Researcher: The target is an ArsR family regulatory protein from Methanolobus halotolerans, possibly just one domain of it.

Target sequence: MLQLKPGGETLKNKSLMEVLFESEVRTESLILLKEKSKDMRTLSTQLGVQEQTLSPHLKLLQDYHLIGNHSDTYELTTIGMLLVEKFASLIDILDKAESRETMQVIQVTAKCLLQE

The starting binder is a nanobody: QVQLQESGGGLVQAGGSLTLSCAVSGLTFSRATMGWFRQAPGKEREFVAAIGRYDDFTYYTDSVKGRFTISRDNAKNTVFLQMNSLKPEDTAVYYCAAKSGFLVKDLDDEDEYDYWGQGTQVTVSS

Here is the predicted structure of the unmutated complex.
């Protein structure tokens, strides 16, 4: 289904926020490519996801001009790099908070706040 | 607190089979990448197998391909290693390992795994 926004541009089915953060596969792909360019096999192995599953995610990132592909090697575009630089540290913090001792700190802090 | 507990190790004759299990608590299991590593006497710990968190992706070291199968049951918070056609060279302490969250660079790199079990002994006699 083709949709058109005011201003004449073809409406993409997803917002940039959805493209960046709806799929952890897409988010992680961008973070991995910040280090250096990588081919499909490398991304698949590092992400722990089959190439068949990964392929449409990389295509979507390409369609939004966040990554480029030449000779089956993927790399961040300038826009992609700028975006990843802004969110990568946040994702790292959230990831650590979910899986480590930060949950213990959150629980202690919540207990203190709930006591009058 | 994250805990990984291996079970299912033991003594088995060459050509035999064992299934190792690793029960996981204290993390969101469905969002974890799981791996099995092993350490033979006098050797460095080495990668055996890993299973991704997104789909049916599995990855094996060459020496176990076709003989070992890693699987997971997210409802039971458990990862399994089915070991068939066992050889004396498979004798080792087998460790379950978990990586929660993103930042996975290489599935076969033990430094990428944050949480480890205590290990279970597998001994394959000739």
């Amino acid at each position: 289904m083709l949709q058109l926004k005011p201003g004449g541009e073809t409406l993409k089915n997803k917002s940039l926020m959805e493209v960046l953060f709806e799929s952890e596969v897409r988010t992680e792909s961008l973070i991995l490519l910040k280090e250096k360019s990588k081919d499909m096999r490398t991304l698949s192995t590092q992400l722990g996801v089959q190439e068949q599953t990964l392929s449409p995610h990389l295509k979507l990132l390409q369609d939004y001009h966040l990554i480029g592909n030449h000779s089956d090697t993927y790399e961040l575009t300038t826009i992609g790099m700028l975006l990843v630089e802004k969110f990568a540290s946040l994702i790292d913090i959230l990831d650590k908070a979910e899986s480590r001792e930060t949950m213990q700190v959150i629980q202690v802090t919540a207990k203190c706040l709930l006591q009058e | 607190q994250v805990q990984l507990q291996e079970s299912g190790g033991g003594l088995v004759q060459a050509g035999g089979s064992l299934t190792l299990s690793c029960a996981v608590s204290g993390l969101t299991f469905s969002r974890a990448t799981m791996g099995w590593f092993r350490q033979a006497p006098g050797k460095e710990r080495e990668f055996v197998a890993a299973i991704g968190r997104y789909d049916d992706f599995t990855y094996y070291t060459d020496s176990v391909k076709g003989r070992f199968t890693i699987s997971r049951d997210n409802a039971k918070n458990t990862v399994f290693l089915q070991m068939n056609s066992l050889k004396p060279e498979d004798t080792a302490v087998y460790y379950c390992a978990a990586k929660s969250g993103f930042l996975v660079k290489d599935l076969d790199d033990e430094d990428e795994y944050d949480y480890w079990g205590q290990g279970t002994q597998v001994t394959v006699s000739s």

What is the site like?

Modeller: It is mostly helical, with acidic E24, E28 and D95, hydrophobic V25, I31 and I91, and a loop from G48 to Q50. All structures and outcomes here are computed rather than measured. Numbering is sequential along each chain, and replacements are always in the nanobody.

Researcher: What does D55N/F102I do?

Modeller: This mutant is a far poorer predicted binder. In the starting design, CDR2's D55 hydrogen-bonds to target T53 and the Q50 backbone, while CDR3's F102 rests against target E24, T27, E28 and I91. The mutant has no reliable pose, so the lost charge and the lost ring are both suspects.

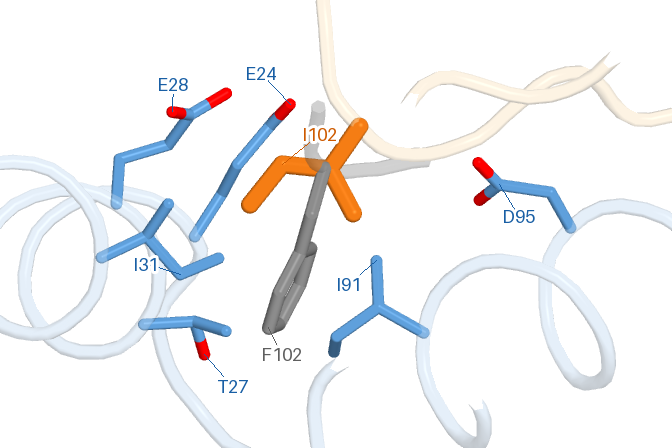
F102I near target E24, T27, E28 and I91, with the old side chain gray, the new one orange and target residues blue. In every panel, a dashed line is a polar contact in that particular model; only those that persist from model to model count as bonds in the text.

Researcher: And Y59I/K105F?

Modeller: Predicted binding is much weaker. Y59 originally leans on target T45, and K105 only grazes target L32 and Q46. With no trustworthy placement for the mutant, their effects cannot be separated.

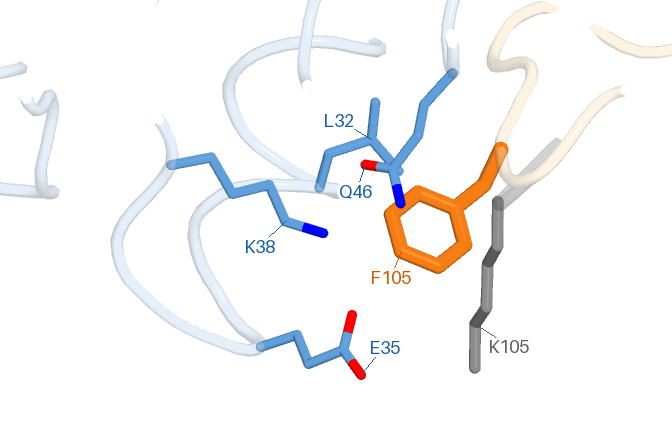
K105F laid onto the earlier pose, near target L32, E35, K38 and Q46.

Researcher: What about K105V alone?

Modeller: It is predicted to bind far more weakly, and its pose is uncertain. The lysine's faint contacts do not explain that. Its charge may suit the acidic site, or valine may disturb CDR3's shape.

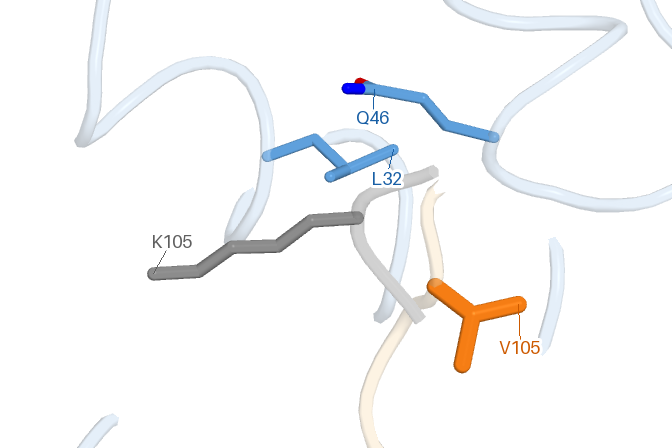
K105V beside target L32 and Q46.

Researcher: How does F102L/V104T/D106G fare?

Modeller: It is a better predicted binder and becomes the running best. L102 keeps the ring's packing partners but loses its backbone hydrogen bond to target D95. T104 now meets target I31, while G106 gives up the aspartate's hydrogen bond to target Q46. Nanobody Y54 and L103 gain packing against target E28, and F57 against T45. Glycine's flexibility may let the loop settle closer, though the credit belongs to the set.

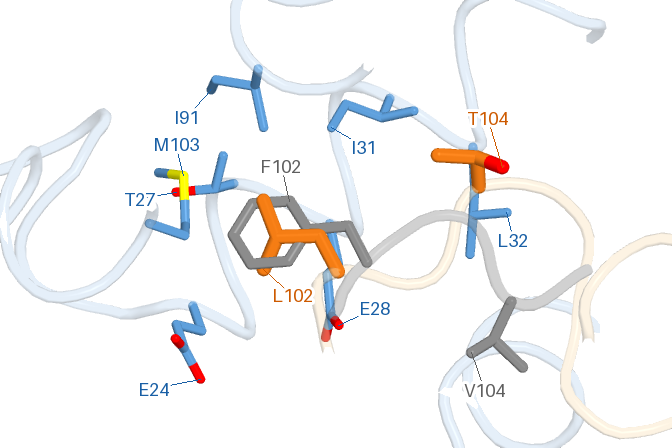
F102L and V104T among target E24, T27, E28, I31 and I91.

Researcher: Building on that, G52S/G106Y/Y115F?

Modeller: Expect a much weaker binder, with no dependable pose. In the running best, G52 skims target G48, G106 skims L32 and Q46, and Y115 has no lasting contact. Side chains in place of the glycines might crowd the interface or strain the loops.

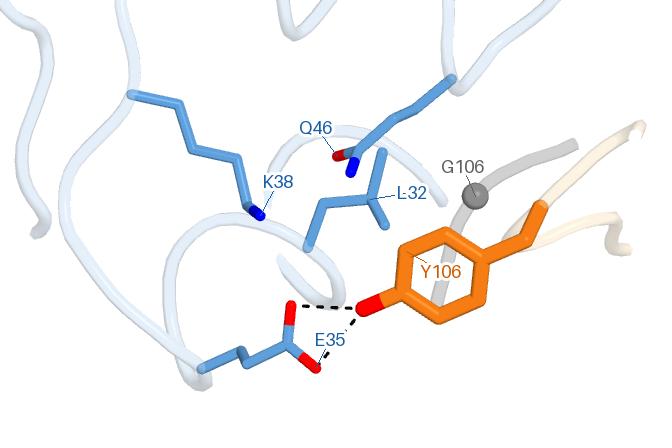
G106Y near target L32, E35, K38 and Q46.

Researcher: What if T104V/G106D restores those two starting residues?

Modeller: Predicted binding becomes far weaker. T104's contact with target I31 has no counterpart to inspect, because the mutant cannot be placed reliably. Since L102 remains, the leucine alone does not appear to account for the earlier gain.

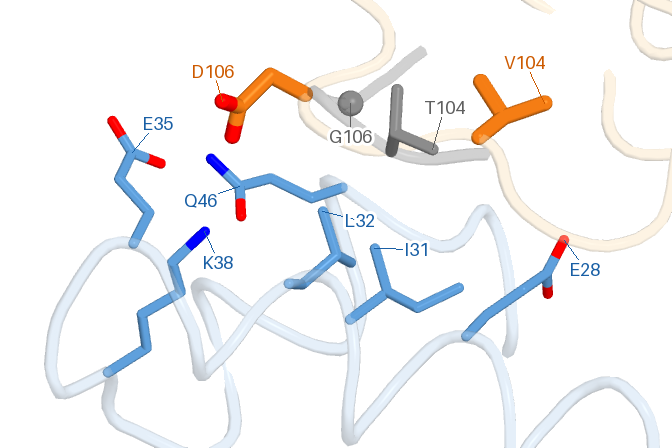
T104V and G106D laid onto the earlier pose, near target I31, L32 and Q46.

Researcher: And S100G?

Modeller: Predicted binding is essentially unchanged, so the running best stays. The serine only brushes target D95 and the glycine makes no persistent contact, leaving little to lose.

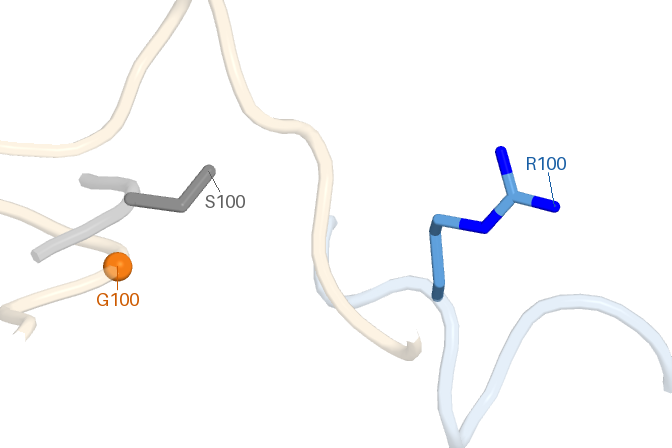
The nanobody's S100G beside the target's R100.

Researcher: What happens with R31Y/R53Y/Y54F?

Modeller: It is expected to be a far weaker binder. Before the change, R31 forms a salt bridge with target E24, R53 with E24 and E28, and Y54 hydrogen-bonds to E28. The mutant's pose is unresolved, but removing both charges and that hydroxyl plausibly deprives the glutamates of their partners.

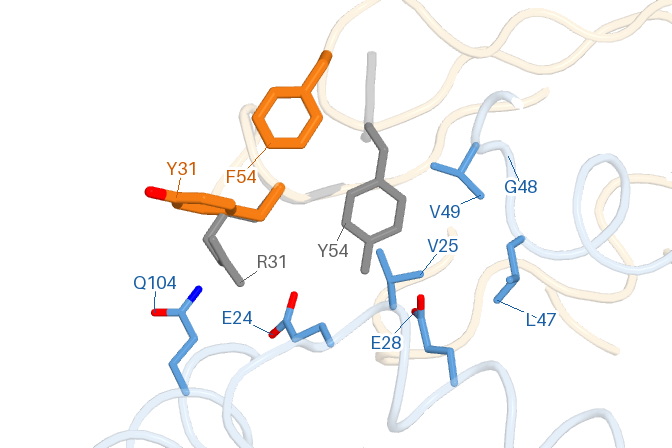
Y54F and R31Y laid onto the earlier pose, near target E24, V25, E28 and V49.

Researcher: What about L107I?

Modeller: This one is predicted to bind more tightly and is the new running best. Both residues lie against target G48 and form a backbone-to-backbone hydrogen bond with Q46, so the contacts do not explain the gain. Isoleucine's branching near the backbone may steady that arrangement.

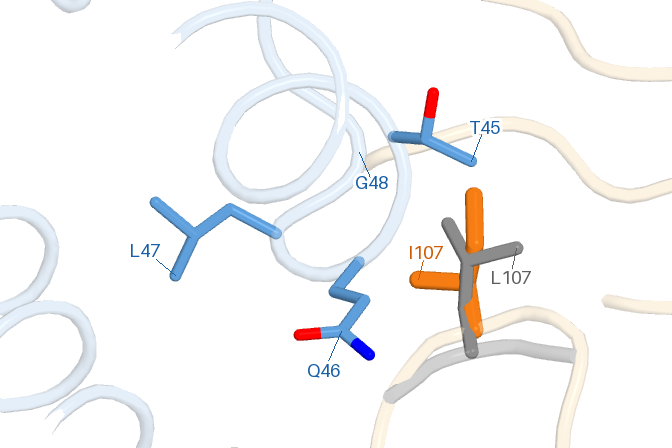
L107I beside target T45, Q46, L47 and G48.

Researcher: And T33L/S100G on top of it?

Modeller: Predicted binding is stronger, and both replacements carry forward. Neither position holds a steady target contact before or after. Elsewhere, nanobody K99 gains a salt bridge with target D95 and L102 recovers the backbone hydrogen bond to it, while R53 loses its bridge to E24. This suggests an indirect loop adjustment. S100G was neutral in an earlier background, but T33L is not tested alone.

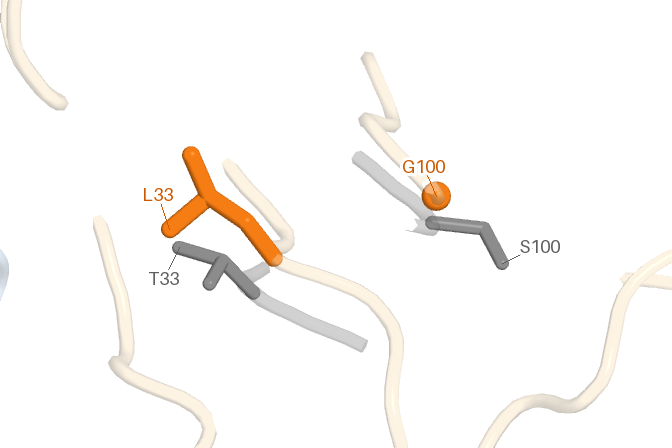
S100G and T33L, with no target residue close enough to draw.

Researcher: How does D55H/L103K compare?

Modeller: It is a much poorer predicted binder, without a credible pose. Histidine may not reproduce D55's hydrogen bonds to target Q50 and T53. L103 nestles against target E28 and L47, where lysine could cost hydrophobic contact despite complementing the glutamate's charge.

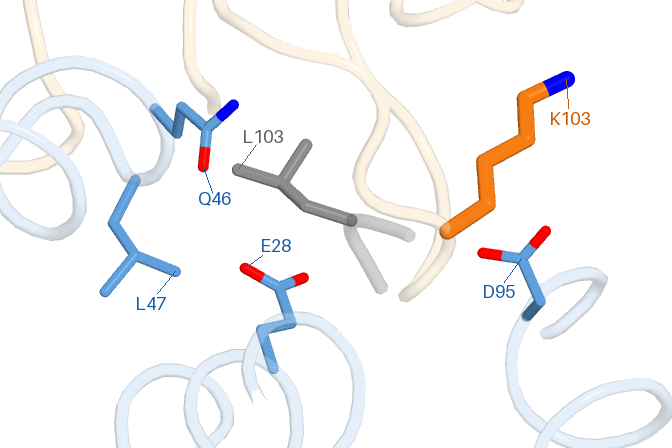
L103K near target E28, Q46, L47 and D95.

Researcher: And D55E/L102F?

Modeller: It is predicted to bind more weakly. E55 preserves the hydrogen bonds but no longer sits snugly against target Q50, and nanobody F57 loses target T45. F102 trades target M103 for T27 and I91. The longer acid may displace CDR2, though the ring could also be responsible.

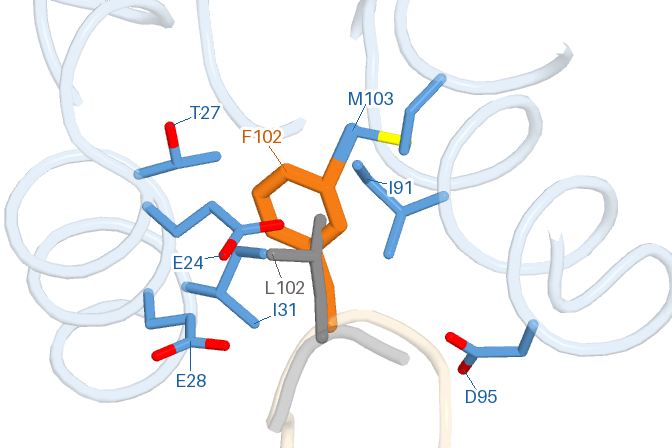
L102F among target E24, T27, E28, I91 and M103.

Researcher: What does G52H/D55L give?

Modeller: Predicted binding is far weaker, and no convincing pose emerges. Leucine's side chain cannot make D55's hydrogen bonds, and histidine adds bulk where G52 approaches target G48. Either could unseat CDR2.

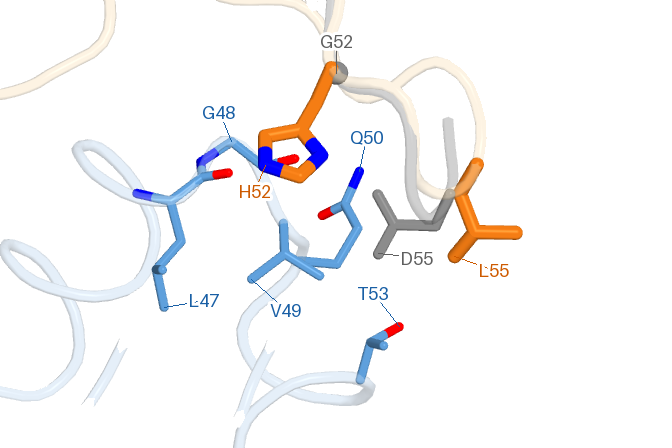
D55L and G52H laid onto the earlier pose, near target G48, V49, Q50 and T53.

Researcher: What about Y54A/K105R/I107L?

Modeller: The mutant is expected to be a much weaker binder. Its placement is uncertain, but alanine removes the ring that covers target E24, V25, E28 and V49, along with the hydrogen bond to E28. I107L also undoes a predicted gain, and K105R's share is unknown.

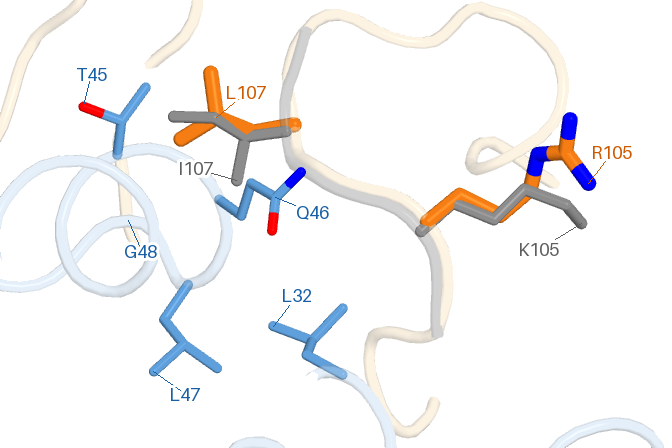
I107L and K105R near target L32, Q46, L47 and G48.

Researcher: And R53K/D56P/L103E?

Modeller: It is a far poorer predicted binder. K53 retains the salt bridge with target E28, and position 56 still only grazes target Q50. E103 keeps the leucine's contacts but brings negative charge close to E28. Repulsion is a plausible cause, although proline may also distort CDR2.

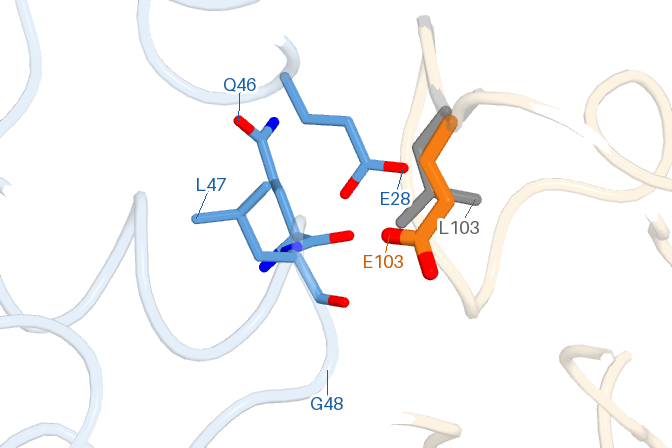
L103E beside target E28, Q46, L47 and G48.

Researcher: How does Y54I/K105N/Y115G do?

Modeller: It is predicted to bind much more weakly. Of the tyrosine's partners, I54 keeps only target V49, losing E24, V25 and the hydrogen-bonded E28. Positions 105 and 115 show no contact changes, while R53 regains its bridge to target E24. The shrunken contact at 54 probably matters, but K105V shows that replacing the lysine can be costly too.

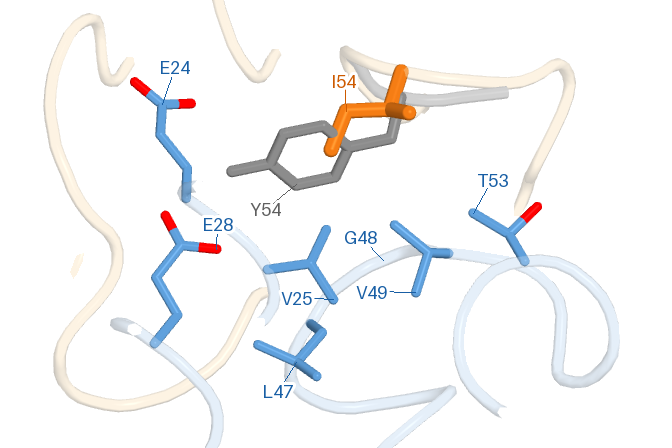
Y54I near target E24, V25, E28 and V49.

Researcher: And G52I/D56T/K105R?

Modeller: Predicted binding is much weaker, with no settled pose. All three original residues touch the target only lightly, so their contacts explain little. Crowding near target G48 would fit every replacement of G52, though none is made alone.

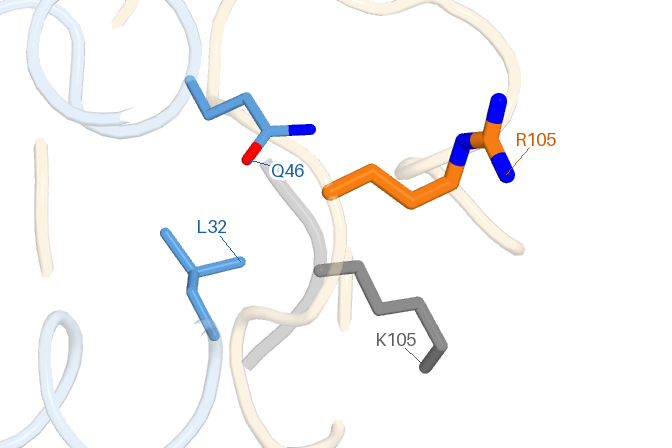
K105R beside target L32 and Q46.

Researcher: Which design is best overall?

Modeller: The one carrying T33L/S100G/F102L/V104T/D106G/L107I. It is a far better predicted binder than the start, with moderate confidence in its modelled interface.

Final sequence: QVQLQESGGGLVQAGGSLTLSCAVSGLTFSRALMGWFRQAPGKEREFVAAIGRYDDFTYYTDSVKGRFTISRDNAKNTVFLQMNSLKPEDTAVYYCAAKGGLLTKGIDDEDEYDYWGQGTQVTVSS

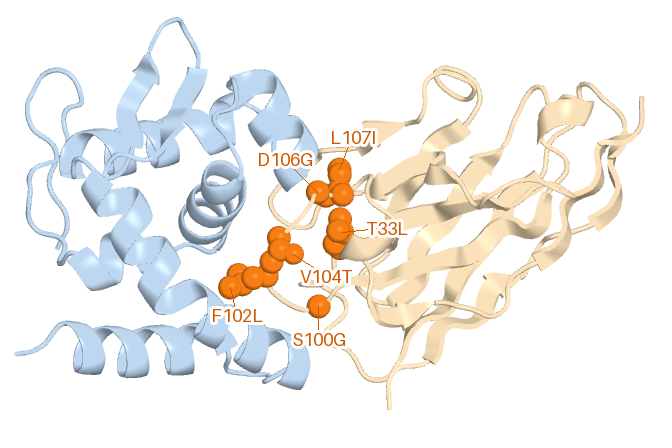
The whole final complex, with the target pale blue, the binder pale orange and side chains that differ from the start as orange spheres.

Researcher: So what does this target want from a binder?

Modeller: The predictions favor positive partners for its acids: nanobody R31 for target E24, R53 for E28 and K99 for D95. In CDR2, they favor a hydrogen-bonding aromatic at 54, a short acid at 55 facing target Q50 and T53, and the rings of F57 and Y59 against target T45. In CDR3, the favored combination has leucines at 102 and 103 around target E28, threonine at 104 against I31, glycine at 106 and isoleucine at 107 against G48.

They disfavor charge at 103, bulk at 52 or 106, and losing Y54 or D55, although that evidence comes from combined replacements. K105 is also worth keeping: despite its slight contact, every mutant that replaces it is a far poorer predicted binder.